Side-chain changes in a nanobody against a Micrococcales phosphopantetheine binding protein

The starting design was a 118-residue nanobody that sat on its target, a phosphopantetheine binding protein from Micrococcales, mainly through CDR3. Nothing was measured in a laboratory; every structure and outcome was computed.

Target: MNETAFKEALATFATEPAENLSMTDELDEIGIDSISVFELMIKLEDVVGEHATKIDDDMSTVQDLYDHVRKAAELHASA

Starting design: EVQLVESGGGLVQPGGSLRLSCTASGMIESIHEMGWYRQAPGNQRELAATISYDGITDYADSVKGRFTISRDKNTVYLQMNSLKPEDTAVYYCHLFLELGRYGFDAYWGQGTQVTVSS

Numbering is sequential along each chain, not by an antibody scheme. Binder Y37, H94, F96, F104, A106 and W108 surrounded F38 on a target helix, while binder residues 101–106 ran along the adjoining surface, making backbone hydrogen bonds. Each mutant was compared with the template, the best design up to that point.

(1) F96→Y altered a CDR3 ring resting on target S34, I35 and F38. Against the template, it likely lost on binding. The tyrosine kept those contacts and added hydrogen bonds to target S34 and I35, which may not have repaid the cost of taking its hydroxyl out of water.

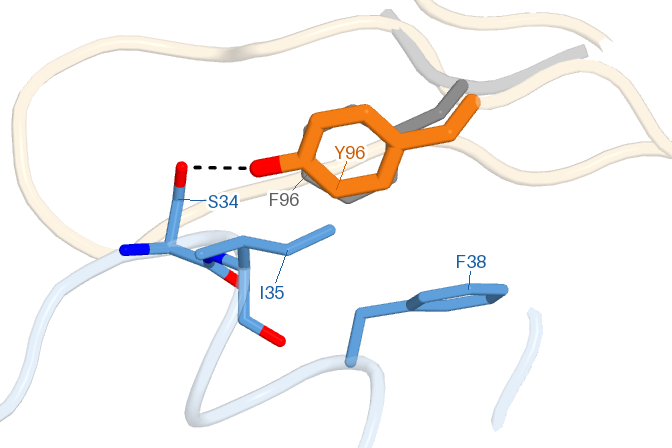
F96→Y beside target S34, I35 and F38, with the old side chain gray, the new one orange and target residues blue. Only one of the repeated predictions is pictured each time, with dashes for its possible hydrogen bonds; the text follows the consensus of the predictions, so the two can differ.

(2) S30→G/E33→R/D58→N changed CDR1 and CDR2 residues that lacked stable target contacts. The set was predicted to help binding and became the template. Of the three, only R33 reached the target, grazing I35. Less negative charge may have suited this acidic target, but no single change could be credited.

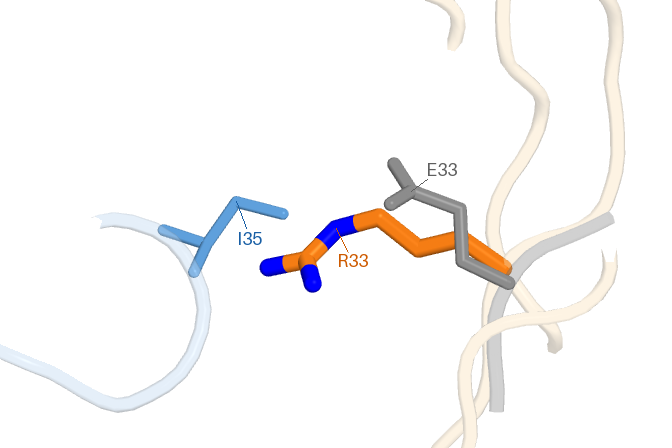
E33→R with target I35.

(3) G100→Y replaced a CDR3 glycine that brushed target S34 and D57. Predicted affinity decreased sharply. The tyrosine lay against target D56, but binder residues 101–103 all lost their backbone hydrogen bonds to target D57. The loop probably needed glycine's small size or flexibility.

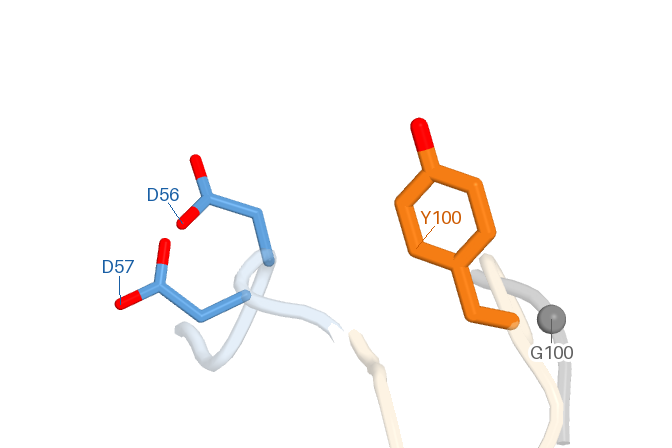
G100→Y with target D56 and D57.

(4) F96→L/E98→D/L99→N changed the ring on target S34, I35 and F38, along with two CDR3 residues that only skimmed the target. The swaps left a much weaker predicted binder. The mutant could not be placed reliably on the target, so contacts offered no explanation.

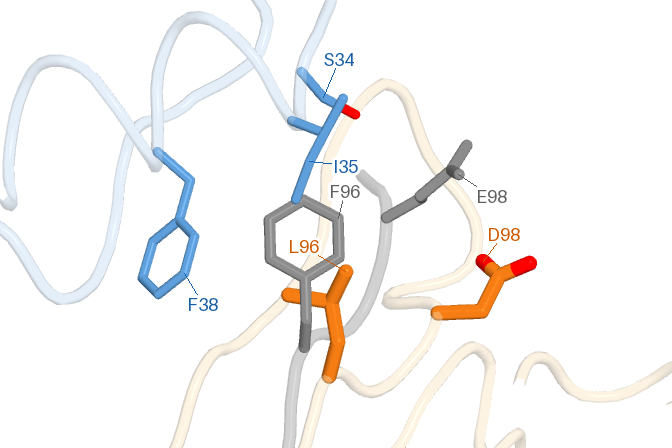
F96→L and E98→D, laid onto the template's pose, with target S34, I35 and F38.

(5) Y53→N changed a CDR2 residue with no lasting target contact. It was expected to come out level with the template, which was retained. The asparagine also stayed clear of the target, and the salt bridge from binder R45 to target E45 disappeared at no evident cost.

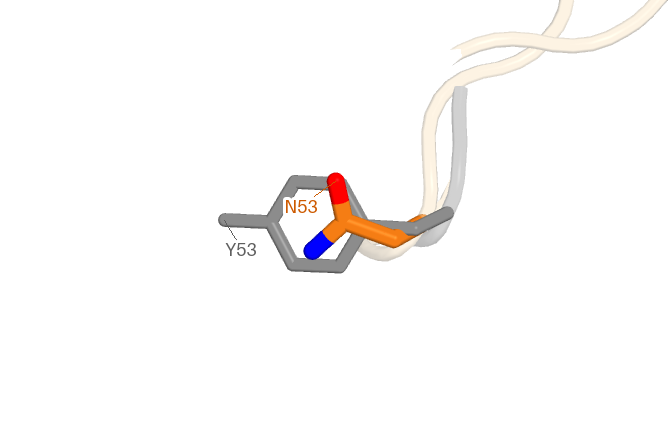
Y53→N, with no target residue close enough to draw.

(6) F104→R replaced a CDR3 ring nestled among target V37, F38, T53 and I55. It likely lost heavily on binding. No dependable pose emerged; a charged side chain was presumably a poor match for this largely nonpolar pocket.

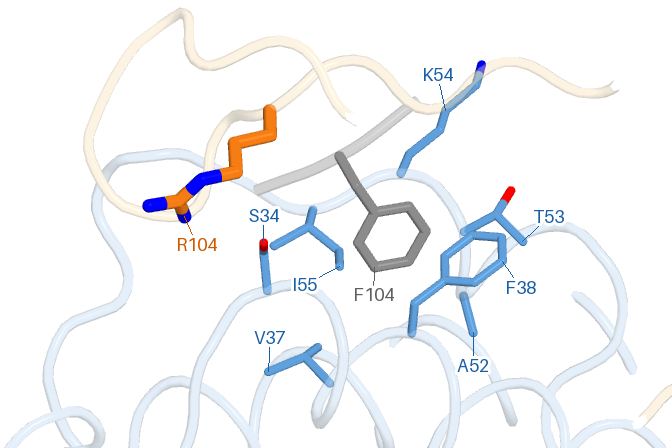
F104→R with target S34, V37, F38 and A52–I55.

(7) A106→L enlarged a CDR3 residue that touched target F38 and T53 and paired with the T53 backbone. It was predicted to hinder binding. Leucine preserved these contacts, but binder Y37 lost packing on target E39, as did binder R101 on target D28. The extra bulk may have shifted the fit.

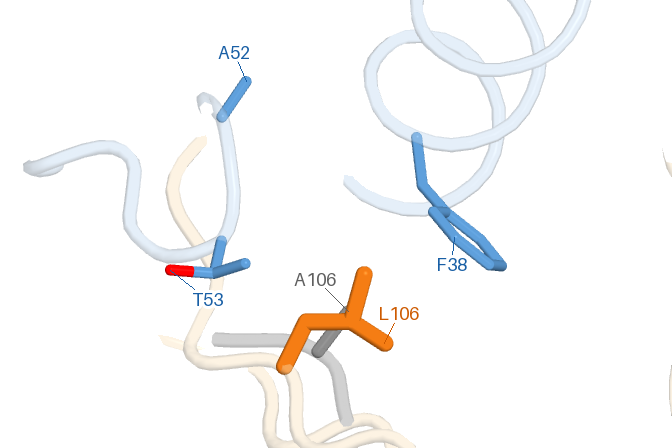
A106→L with target F38, A52 and T53.

(8) Y102→N removed a CDR3 ring that covered target L27, I32, D33 and M59 and hydrogen-bonded to the D28 backbone. Computed affinity fell steeply. Asparagine made backbone hydrogen bonds with target S34 and D57 but packed only against L27, and was probably too small and polar to cover the patch.

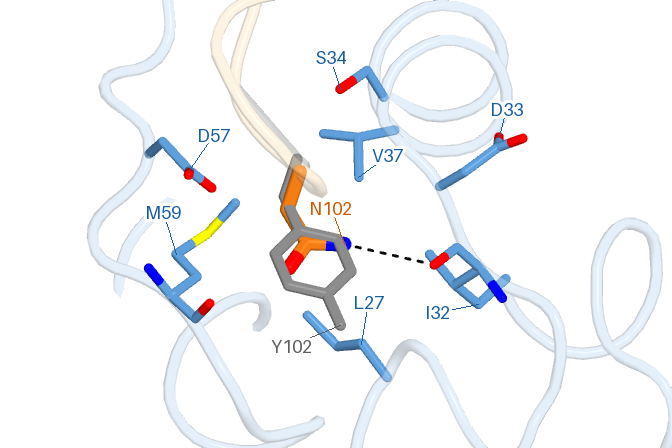
Y102→N with target L27, I32, D33, S34, V37, D57 and M59.

(9) F96→L, this time alone, replaced the ring on target S34, I35 and F38. It left an about equally good predicted binder and was not adopted. Leucine packed only on F38, while binder E98 settled against target S34. A ring thus seemed optional here, and this change alone did not explain mutant 4.

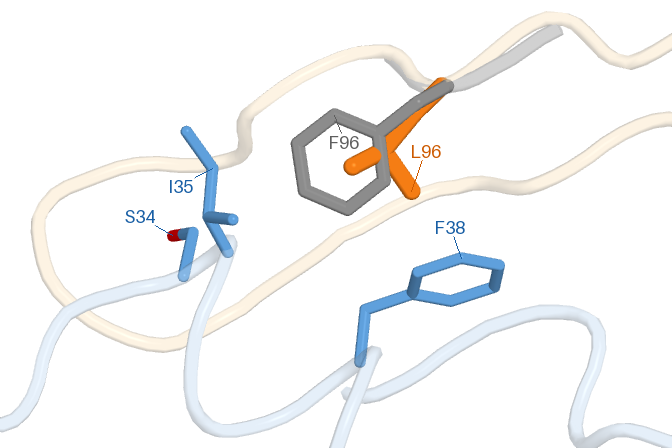
F96→L with target S34, I35 and F38.

(10) F96→I/E98→R/F104→M replaced two rings flanking target F38 and a glutamate near target S34. The mutant was expected to finish far behind the template. M104 kept its backbone bond to target I55 but no longer packed on V37 or I55, and I96 lost target S34. Poorer pocket filling was a plausible cause, though not isolated.

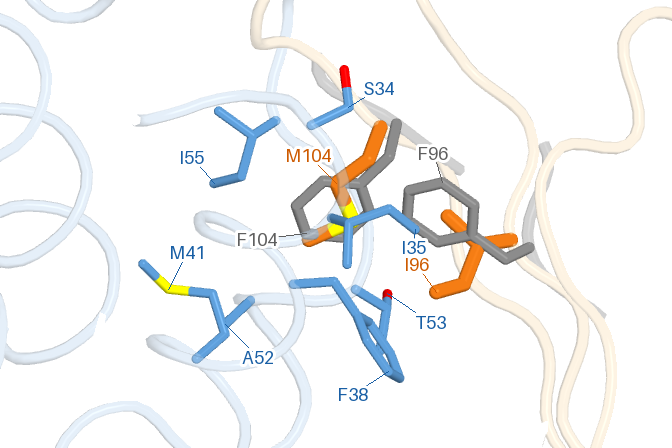
F104→M and F96→I with target S34, I35, F38, M41, A52, T53 and I55.

(11) G103→M added a side chain to a CDR3 residue whose backbone bonded to target D57. It likely lost on binding by a wide margin. Methionine touched target I55, D56 and D57, but residues 101–103 of the binder again lost their backbone bonds to D57. As at position 100, bulk apparently displaced the loop.

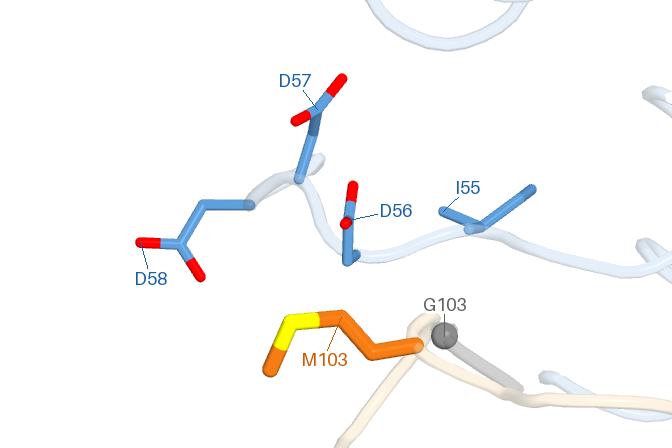
G103→M with target I55, D56, D57 and D58.

(12) H32→D changed a CDR1 residue that made no stable target contact. It helped predicted binding and was carried forward. The aspartate made none either, so contacts did not explain the gain. Its added negative charge argued against a simple charge rule for mutant 2.

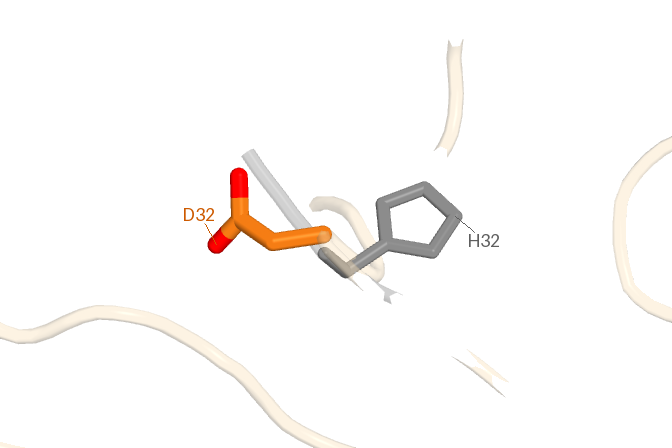
H32→D, with no target residue near enough to show.

(13) L99→Y/R101→T/A106→G changed three CDR3 residues that respectively touched target K54, formed a salt bridge with D28 and rested on F38. Modelled affinity decreased greatly. Backbone bonds at 101 and 106 survived, but the salt bridge and the packing of 106 on F38 vanished, and Y99 only grazed the target. Any of these losses could have contributed.

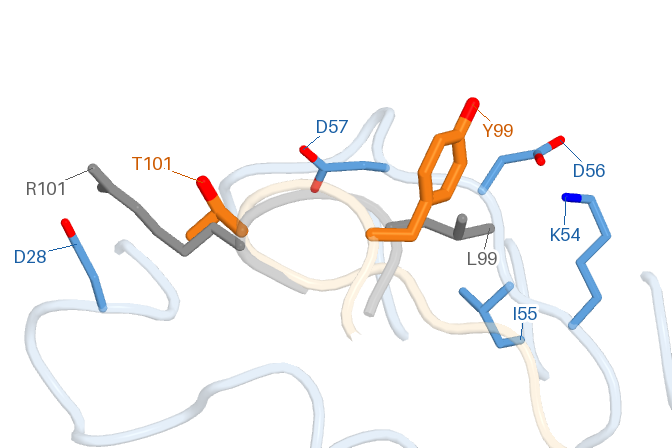
R101→T and L99→Y with target D28 and K54–D57.

(14) H94→N changed a residue at the base of CDR3 that leaned on target F38. The swap gave a stronger predicted binder, which became the template. Asparagine still touched F38, and binder R33 gained a salt bridge to target E39. The smaller side chain may have allowed closer seating on the helix.

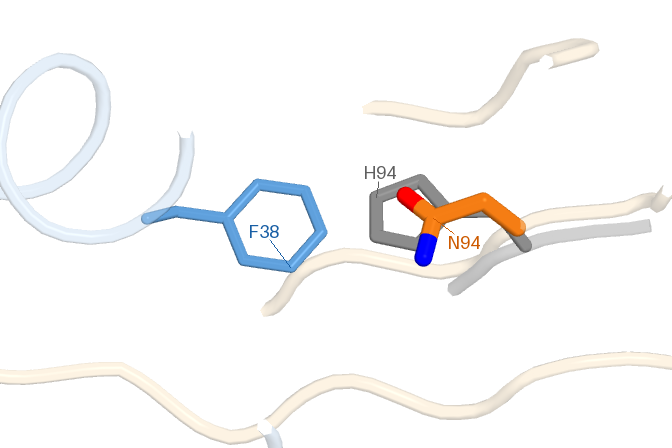
H94→N with target F38.

(15) F104→T shrank the ring that now contacted target V37, F38, M41, A52, T53 and I55. It was predicted to fall far behind the template. Threonine kept the backbone bond to I55 but packed only on target S34, V37 and F38, probably leaving much of the pocket empty.

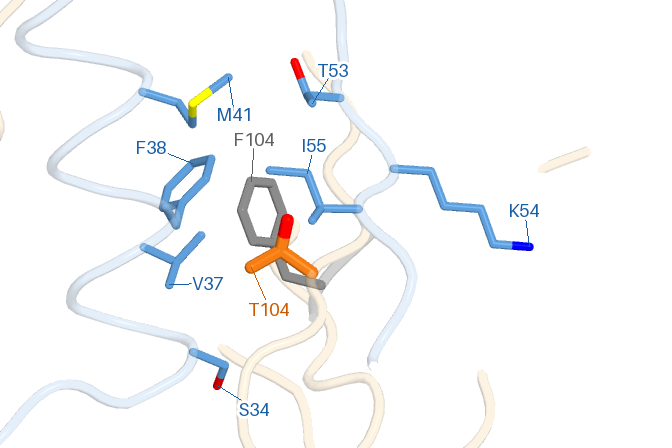
F104→T with target S34, V37, F38, M41 and T53–I55.

(16) F96→L/R101→Y/F104→I replaced both rings flanking target F38 and the arginine paired with target D28. The set likely lost on binding. The salt bridge disappeared, and I104 missed target M41, A52 and T53. Because F96→L had been tolerated earlier, the other two changes were the likelier causes.

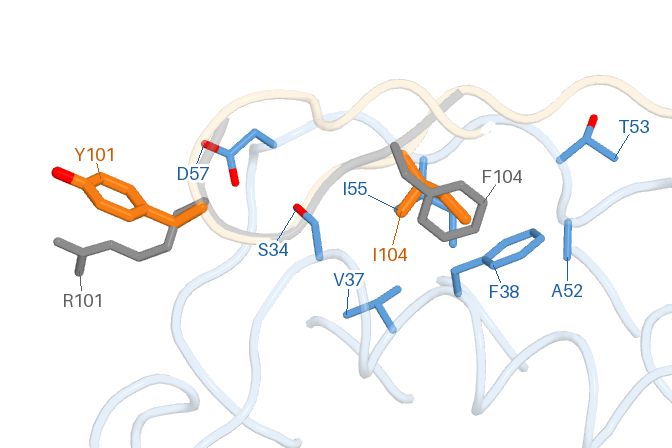
F104→I and R101→Y with target S34, V37, F38, A52, T53, I55 and D57.

(17) R33→Q replaced the CDR1 arginine that lay on target I35 and paired with E39. It was predicted to be roughly binding-neutral, and R33 was kept. Glutamine merely brushed I35, suggesting that the salt bridge contributed little and was not the main source of the gain in mutant 14.

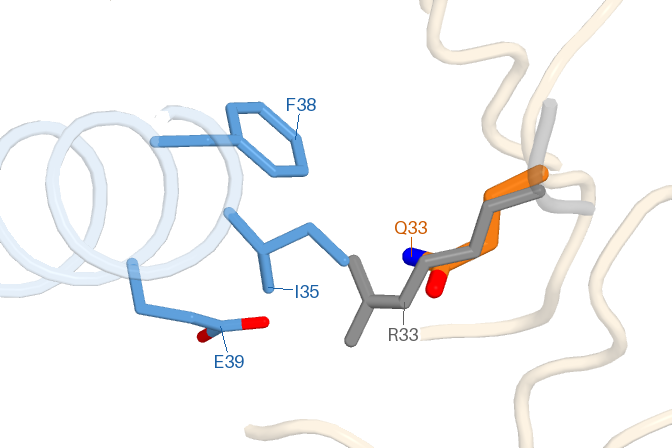
R33→Q with target I35, F38 and E39.

(18) R33→P/E98→S/F104→M changed that same arginine, the glutamate near target S34 and the pocket ring. Predicted affinity dropped markedly. P33 lost touch with the target, S98 hydrogen-bonded to target S34, and M104 gave up target V37, A52 and T53. Incomplete filling echoed mutant 10, although proline might also have distorted CDR1.

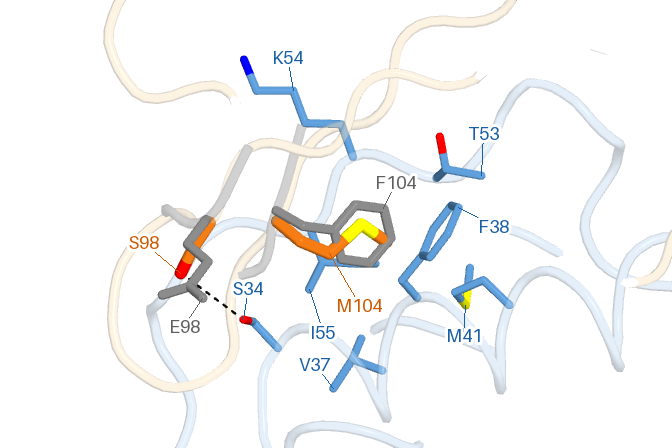
F104→M and E98→S with target S34, V37, F38, M41 and T53–I55.

(19) F96→Y/L99→G/F104→Y changed both rings flanking target F38 and the leucine on target K54. The swaps left a binder predicted to be about as good as the template, which stood. Y104 occupied most of the pocket and hydrogen-bonded to the target A52 backbone, Y96 bonded as in mutant 1, and G99 lost target K54. Since F96→Y had been unfavorable alone, the accompanying or intervening changes may have offset it.

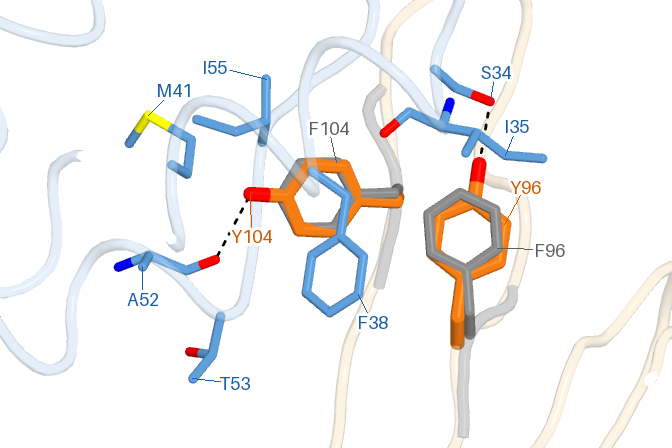
F104→Y and F96→Y with target S34, I35, F38, M41, A52, T53 and I55.

The best design was mutant 14, carrying S30→G/H32→D/E33→R/D58→N/H94→N. It was predicted to bind far better than the starting design, with a confidently modelled interface.

Final design: EVQLVESGGGLVQPGGSLRLSCTASGMIEGIDRMGWYRQAPGNQRELAATISYDGITNYADSVKGRFTISRDKNTVYLQMNSLKPEDTAVYYCNLFLELGRYGFDAYWGQGTQVTVSS

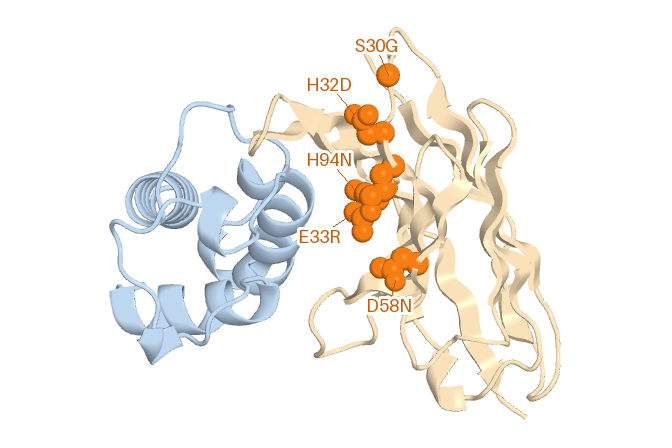
The final complex, with the target pale blue, the binder pale orange and side chains differing from the start as orange spheres.

Overall, the predictions favored a binder that enclosed target F38 and filled the neighboring pocket lined by V37, M41, A52, T53 and I55. Binder position 104 suited an aromatic ring: phenylalanine, or possibly tyrosine, which was tried only alongside other changes. Every mutant with a nonaromatic residue there fared worse. Tyrosine at 102 was preferred over the target L27/I32/M59 patch, and glycines at 100 and 103 appeared to preserve the backbone bonds to target D57.

Around target F38, the predictions favored asparagine over histidine at binder position 94, phenylalanine or leucine at 96, and alanine at 106, with framework Y37 and W108 present throughout. Binder R101 may have mattered through target D28 but was never changed alone, whereas the R33 salt bridge seemed dispensable. The retained changes at 30, 32 and 58 had no direct contacts to explain them. The changes to avoid were bulk at 100, 103 or 106, and small or charged replacements for the rings at 102 and 104, even where these offered new contacts.